Side-chain choices for a nanobody against an RNA methyltransferase

The starting design is a 125-residue nanobody that sits, mainly through its CDR2 loop, on a loop-rich surface of an RNA methyltransferase from a Bacillota bacterium. All structures and binding outcomes described here are computed, not measured.

Target sequence: MITSRQHPEVKELLKLSQRKHRLRQGQFLAEGLRLVEDGLAAGWIPVKLVVSPPLLSKRAAAALAQWDYPRLELAPELMALACDTETSQGVMALFPLPECNLDSIRGELVLVLDGISDPGNAGTLLRSGAAVGVSGLIATAGTADLSSPKVVRASMGGVFRVPWVMDAEPDQVVSWAKTEGWQLVTLEPRGGIPYHRFAYKDKLALVVGSEADGVGTEIASACSAAVTIPMPGGLESLNAAIAATLVLYQVLIYRGL

Starting design: EVQLVESGGGVVQPGGSLRLSCAASGFTFSKYTMSWVRQAPGKGPEWVSSIMVQWGLLGYADSVKGRFTISRDNSKNTLYLQMNSLRPEDTALYYCARDKRGGGSYRDLGYFDHSSQGTLVTVSS

Computed backbone of the complex, before any changes:
Amino acid sequence: MITSRQHPEVKELLKLSQRKHRLRQGQFLAEGLRLVEDGLAAGWIPVKLVVSPPLLSKRAAAALAQWDYPRLELAPELMALACDTETSQGVMALFPLPECNLDSIRGELVLVLDGISDPGNAGTLLRSGAAVGVSGLIATAGTADLSSPKVVRASMGGVFRVPWVMDAEPDQVVSWAKTEGWQLVTLEPRGGIPYHRFAYKDKLALVVGSEADGVGTEIASACSAAVTIPMPGGLESLNAAIAATLVLYQVLIYRGL
Amino acid sequence: EVQLVESGGGVVQPGGSLRLSCAASGFTFSKYTMSWVRQAPGKGPEWVSSIMVQWGLLGYADSVKGRFTISRDNSKNTLYLQMNSLRPEDTALYYCARDKRGGGSYRDLGYFDHSSQGTLVTVSS
Repeated sequence: MITSRQHPEVKELLKLSQRKHRLRQGQFLAEGLRLVEDGLAAGWIPVKLVVSPPLLSKRAAAALAQWDYPRLELAPELMALACDTETSQGVMALFPLPECNLDSIRGELVLVLDGISDPGNAGTLLRSGAAVGVSGLIATAGTADLSSPKVVRASMGGVFRVPWVMDAEPDQVVSWAKTEGWQLVTLEPRGGIPYHRFAYKDKLALVVGSEADGVGTEIASACSAAVTIPMPGGLESLNAAIAATLVLYQVLIYRGL
Repeated sequence: EVQLVESGGGVVQPGGSLRLSCAASGFTFSKYTMSWVRQAPGKGPEWVSSIMVQWGLLGYADSVKGRFTISRDNSKNTLYLQMNSLRPEDTALYYCARDKRGGGSYRDLGYFDHSSQGTLVTVSS
């Protein structure tokens, strides 16, 4: 059991709170037993486990006994330093951070996050995308870091199910859609075609913009249409992740769900 | 103990097709990202394609995209490369490679820890 903050492996682990170190090491953290189990169930292999035996529940200890992966054992105080959450379960895993590019995305339904800076919304959109079965999720520059502990946690396992691309430039998204034949459709709070009446094409990329600024001009100019969720109760708009989830499920219904 | 043995190379006319196979042994095949690499005469090695354990993600070099298809059969411990619409510039020694466990940069040739000896593909009229 490691007890020193000065241990080389502890120092490297603590650096993974920072984006540049996650990218340099090609790894990200999954905190908690459920999230680690989600990664394993999706077929991912951890680089290593990080455990603190005094913090483990009986269920976590039993699960760990069945897993044969490299691991670090940390004292509880060191585990607390490595966790993003205030309440550690004594288990986390380091997973590989794969390189995924726009040309890696296939299939017929993609979600584009244009400037979604809130980690909770970004994570929920990954979760919704996983639930719907989107073929990929594209995050433009300015969107929350999808490898960050907060987004990974909020995704509830979605990070393992949906191929995702970070830091896409708007012109790259537009060029990709044109070249690969994707219909770009924005979700707007007002002025679009009602989402339940829209004729969605077979290869669809749904674009969700920030609540403050909406979809950026370059991507919006390339979209063939905008859809809107009617608000008969008089509210001006929904949370961006909720609105996008509604439209994603409408697309499934339109395609014969 | 780790062994990668490729087959399926040969001589083919432009526009033709070949299917390469790479039989793996001595490790848990399903846990590794696998790649095809080629080396044309007098040139350095060039990454061709990868199939990753994460998301089942497929990667292709621009020069082969749309013509080559990578696949794997984990039950047979075998990696495949279907090569269609072959061109003279595809002439090369083709080999399969295993990515280091925990690596995510499949385009970086330095991340491979084992490779096969190679099978020659010659595309000429």

Numbering runs sequentially along each chain, not by an antibody scheme. The binder's Trp55 lies among target Trp44, Pro98, Cys100 and Arg161 through Trp164, and hydrogen-bonds to the target backbone at Val159, Phe160 and Val162. Binder Met52, Gln54 and Leu57 flank it. Farther out, binder Arg101 rests on target Ile45, binder Tyr106 meets target Glu99, and binder Lys65 forms a salt bridge with target Asp103. Each step edits the best design so far, called the reference, and is compared with it.

1. The first edit is leucine 57 to histidine, in CDR2, where the leucine lies against target Cys100 and Ser104. The variant is a far poorer predicted binder and is set aside. It cannot be placed reliably on the target, perhaps because a polar ring substitutes badly for an aliphatic side chain.

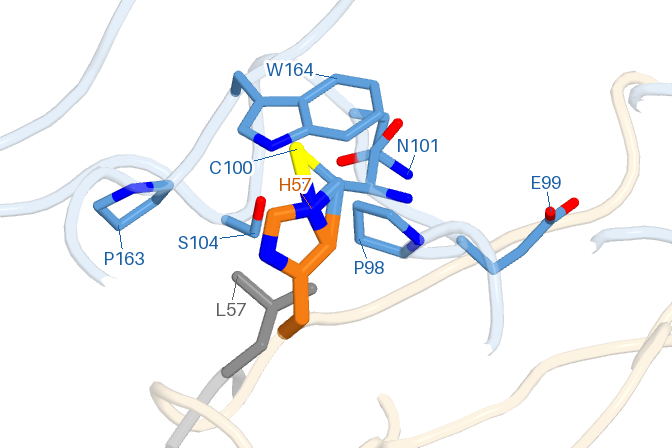
Leucine 57 to histidine near target Cys100, Ser104 and Pro163, with the old side chain gray, the new one orange and target residues blue. Throughout, dashed lines are the polar contacts of just the one model drawn; the description keeps to bonds found in a majority of the models.

2. This step pairs tryptophan 55 to tyrosine with leucine 58 to histidine. Trp55 occupies the site between target Trp44 and Pro163, while Leu58 only grazes target Ser104. Together the edits are predicted to destabilize the complex severely, and neither is kept. No dependable binding mode emerges, and either edit could be responsible.

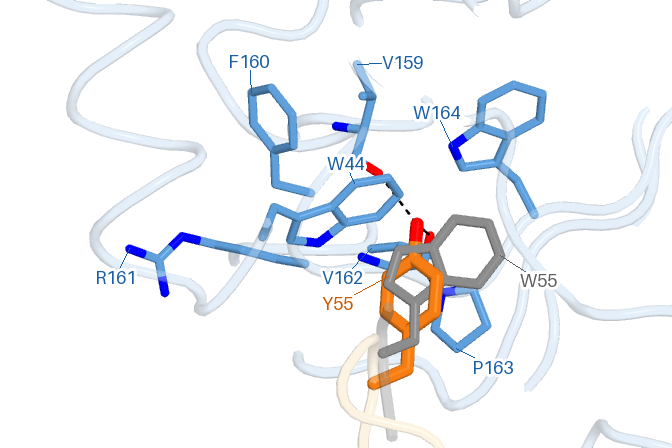
Tryptophan 55 to tyrosine, with target Trp44 and Val159 through Trp164.

3. Lysine 31 to tryptophan, in CDR1, accompanies glycine 110 to serine. Lys31 just brushes target Ile45, and Gly110 has no lasting contact. The variant far outperforms the reference in silico and replaces it, so both edits carry forward. Trp31 lies against target Ile45, Tyr69 and Pro70, while Ser110 stays unengaged. Binder Arg101 gains a hydrogen bond to the backbone of target Pro46, though the binder's Lys65 salt bridge is lost. A broad indole ring plausibly suits this nonpolar patch better than lysine, but the two edits are not tested separately.

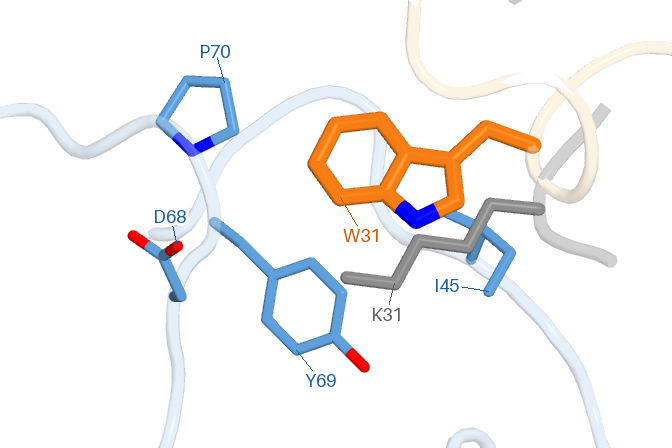
Lysine 31 to tryptophan, with target Ile45, Asp68, Tyr69 and Pro70.

4. Glutamine 54 to asparagine shortens a CDR2 side chain that rests on target Trp44. The modelled interface deteriorates sharply, and the reference stands. The variant has no trustworthy pose. Since the amide is retained and only a methylene is removed, lost reach is a likely cause.

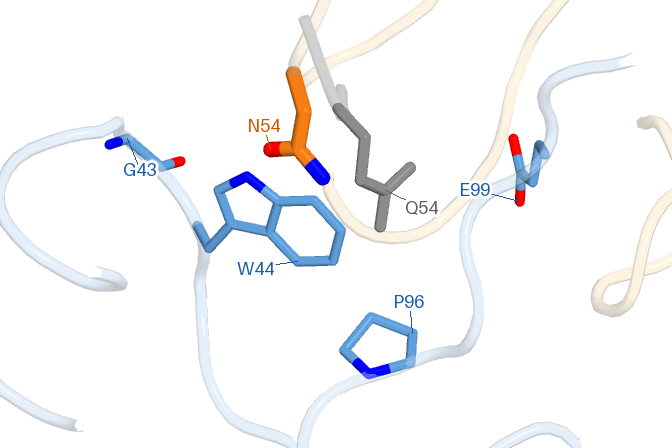
Glutamine 54 to asparagine, with target Gly43, Trp44, Pro96 and Glu99.

5. Here glutamine 54 to leucine is combined with aspartate 99 to tyrosine, in CDR3. Gln54 touches target Trp44, and the binder's Asp99 sits near the target's similarly charged Glu99. The pair is expected to hurt binding greatly and is dropped. No reliable complex is modelled. Leucine may lack reach or polarity, or tyrosine may be too bulky; the effects cannot be separated.

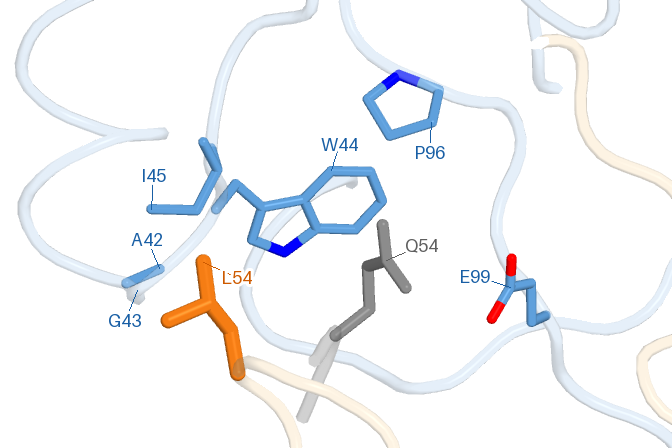
Glutamine 54 to leucine, overlaid on the reference pose, with target Trp44, Ile45, Pro96 and Glu99.

6. Glutamine 54 to tyrosine puts an aromatic ring at the contact with target Trp44. Predicted binding is essentially unchanged, and the reference keeps glutamine. Tyr54 touches target Trp44, Pro96 and Pro98 and hydrogen-bonds to the backbone of target Glu99. Losses elsewhere may offset this: binder Met52 leaves target Glu99, and binder Tyr106 loses a hydrogen bond to target Asp103.

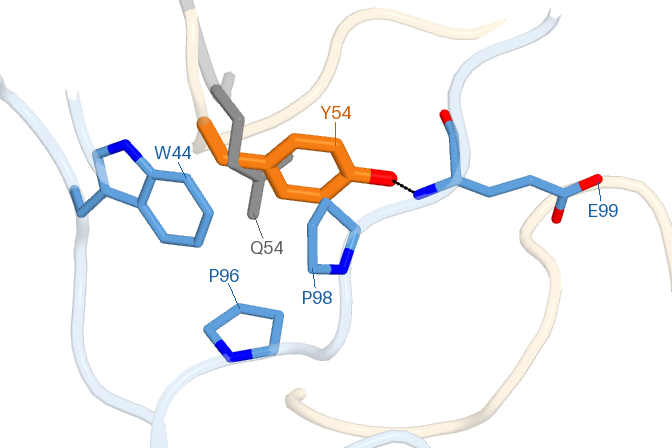
Glutamine 54 to tyrosine, with target Trp44, Pro96, Pro98 and Glu99.

7. The edits are tryptophan 31 to arginine and tryptophan 55 to phenylalanine. Trp31 covers target Ile45, Tyr69 and Pro70, while Trp55 fills its site and hydrogen-bonds to the backbone of target Phe160. The variant badly underperforms in silico and is discarded. Its placement is uncertain. Arginine brings charge to a nonpolar patch and phenylalanine lacks the indole NH, so either could contribute.

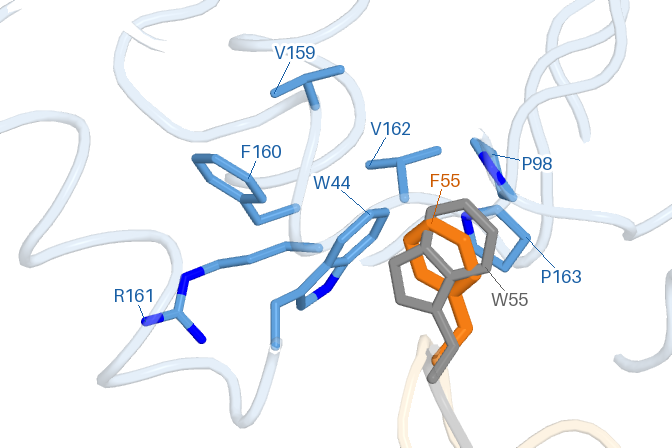
Tryptophan 55 to phenylalanine, with target Trp44, Pro98 and Val159 through Pro163.

8. Threonine 33 to arginine, in CDR1, comes with tryptophan 55 to valine. Thr33 hydrogen-bonds to target Glu99, and Trp55 spans from target Trp44 to Trp164. The result is a much poorer predicted binder, leaving the reference in place. No convincing pose is found. Valine may leave a cavity and arginine may crowd its neighbors, but this step cannot distinguish them.

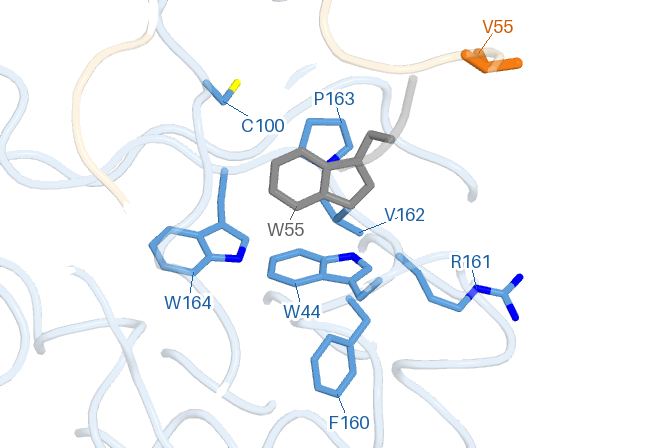
Tryptophan 55 to valine, overlaid on the reference pose, with target Trp44, Cys100 and Phe160 through Trp164.

9. This step joins threonine 33 to arginine with methionine 52 to valine. Both original residues meet target Glu99, Thr33 by a hydrogen bond and Met52 by packing. The combination is predicted to destabilize the complex greatly and is not retained. Without a reliable pose the cause is unclear, although offering an arginine to the target's glutamate is evidently not enough here.

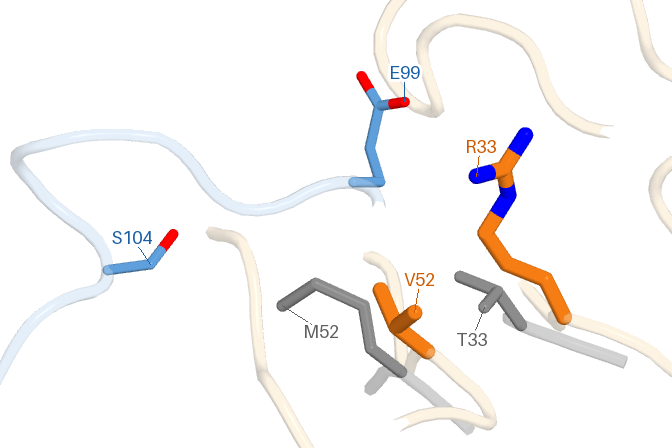
Threonine 33 to arginine and methionine 52 to valine, with target Glu99 and Ser104.

10. Glutamine 54 to tyrosine and tryptophan 55 to valine alter neighbors that both touch target Trp44. The modelled interface deteriorates drastically, and the reference is unchanged. The variant finds no settled position. Because Tyr54 alone is neutral in step 6, suspicion falls on Val55, and an adjacent aromatic ring apparently cannot stand in for the tryptophan.

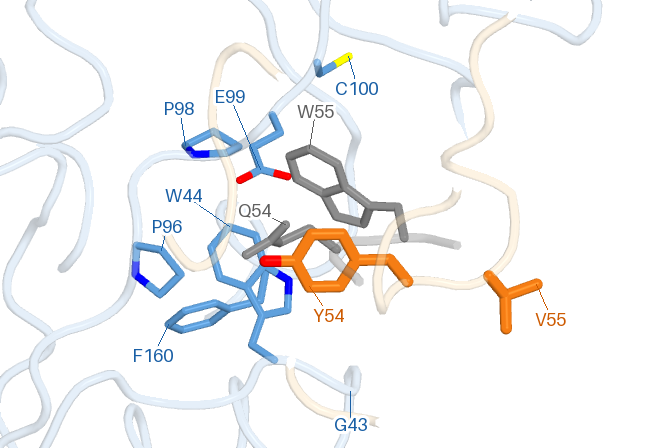
Glutamine 54 to tyrosine and tryptophan 55 to valine, overlaid on the reference pose, with target Trp44, Pro96, Pro98 and Phe160.

11. Leucine 57 to arginine changes a residue that now lies against target Cys100 and Pro163. The edit is expected to hurt binding severely and is rejected. As with histidine, no credible pose results, which suggests that this nonpolar contact needs a compact hydrophobic partner.

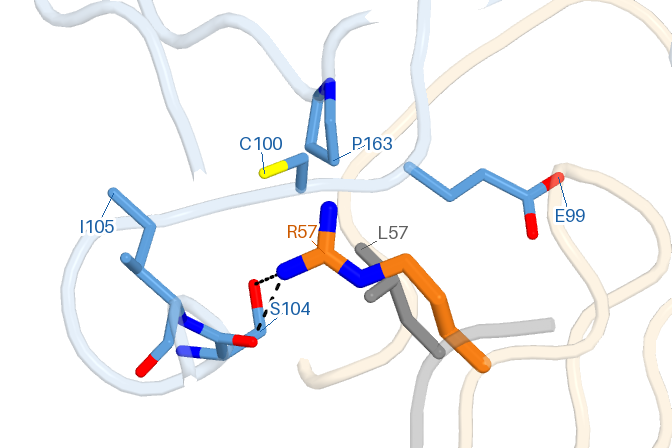
Leucine 57 to arginine, with target Cys100, Ser104, Ile105 and Pro163.

12. Aspartate 99 to lysine reverses the binder's charge close to target Glu99. The edit is predicted to stabilize the complex, and the variant becomes the reference. Lys99 makes no persistent target contact, so relief of repulsion is a likelier explanation than a salt bridge. Step 5 also removes this charge, but its second edit obscures the comparison. Elsewhere, binder Gln54 regains target Pro98, and binder Trp55 recovers its hydrogen bond to the backbone of target Val162 while losing its packing against Phe160.

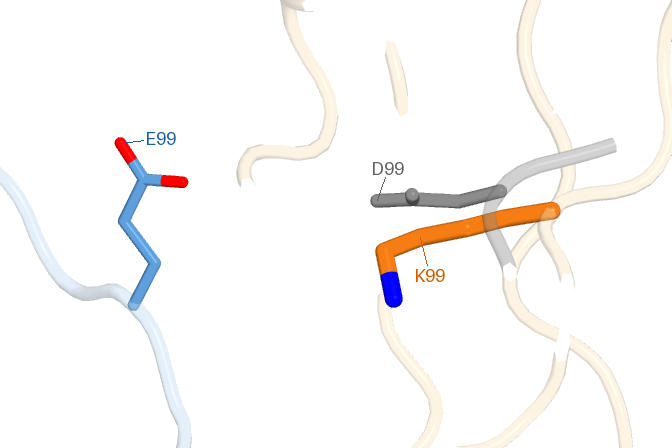
Binder aspartate 99 to lysine, with target Glu99.

13. Leucine 58 to histidine is made alone, at a CDR2 position that only skims target Ser104 and Arg106. In silico the variant underperforms by a wide margin, so leucine stays. His58 holds no steady contact, and the nanobody shifts: its Trp31 trades target Ile45 and Tyr69 for Val47, and its Trp55 loses the hydrogen bond to target Val162. New hydrogen bonds from binder Gln54 to the target backbone at Pro96 and Glu99 do not compensate. Leu58's own contacts do not explain so large an effect; it may support the loop's shape.

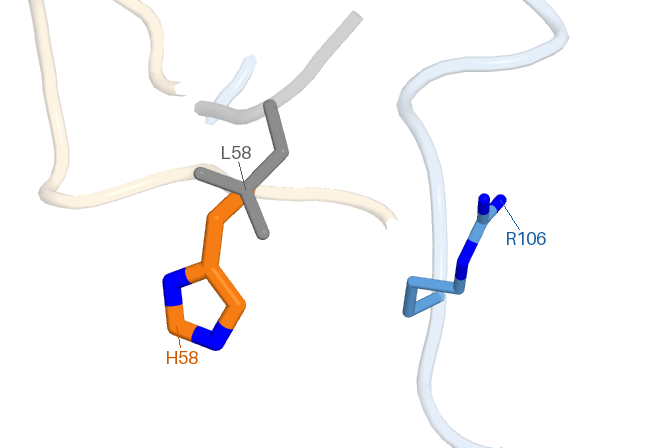
Leucine 58 to histidine, with target Arg106.

14. Tryptophan 55 to valine is the sole edit in this step. Trp55 contacts target Trp44, Pro98, Cys100 and Arg161 through Trp164, and hydrogen-bonds to the neighboring target backbone. The variant is a far poorer predicted binder, and the reference holds. No reliable pose remains, probably because valine can neither fill the site nor donate a side-chain hydrogen bond. This edit could by itself account for steps 8 and 10.

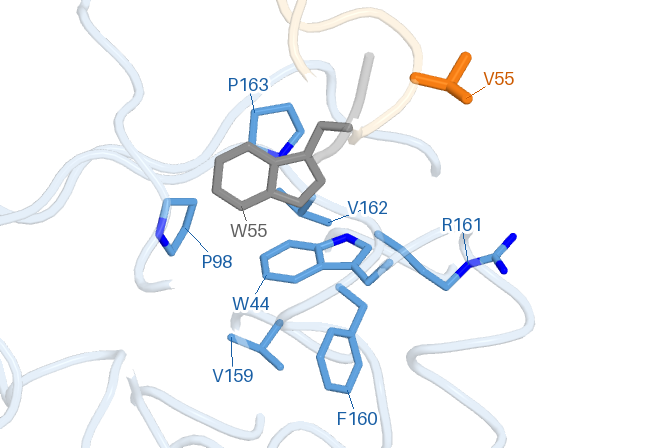
Tryptophan 55 to valine, overlaid on the reference pose, with target Trp44, Pro98 and Val159 through Pro163.

The best design overall comes from step 12 and carries lysine 31 to tryptophan, aspartate 99 to lysine and glycine 110 to serine. It is a far better predicted binder than the start, although its interface is modelled with only moderate confidence.

Final design: EVQLVESGGGVVQPGGSLRLSCAASGFTFSWYTMSWVRQAPGKGPEWVSSIMVQWGLLGYADSVKGRFTISRDNSKNTLYLQMNSLRPEDTALYYCARKKRGGGSYRDLSYFDHSSQGTLVTVSS

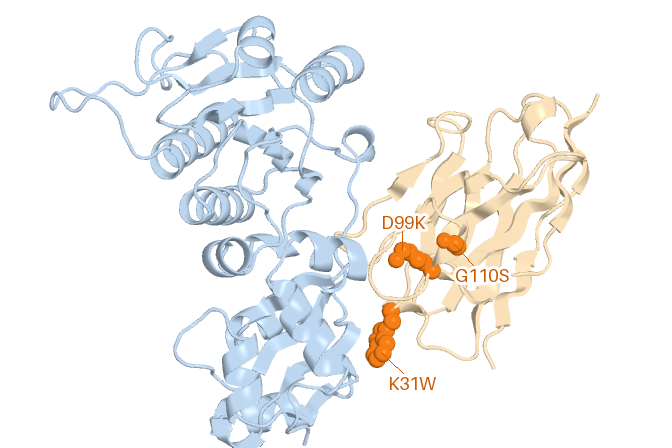
The whole final complex, with the target pale blue, the binder pale orange and side chains that differ from the start as orange spheres.

Against this target, the predictions favor a binder built around tryptophan at position 55, whose large ring fits between target Trp44, Pro98 and Pro163 and offers a hydrogen bond to the backbone. Beside it they favor a long side chain with a polar tip at 54, glutamine or tyrosine, and leucines at 57 and 58. The preferred design also spreads Trp31 over target Ile45 and Tyr69, a gain seen only together with Ser110, and has lysine instead of aspartate at binder position 99, near target Glu99.

The predictions disfavor shrinking position 55 to valine, shortening 54 to asparagine, placing histidine or arginine at 57, and placing histidine at 58. Tyrosine or phenylalanine at 55, arginine at 31 or 33, and valine at 52 appear only in unfavorable pairs, so their individual effects remain unknown. Contacts alone are an incomplete guide: added ones need not improve predicted binding, and a residue that hardly meets the target may still be worth keeping.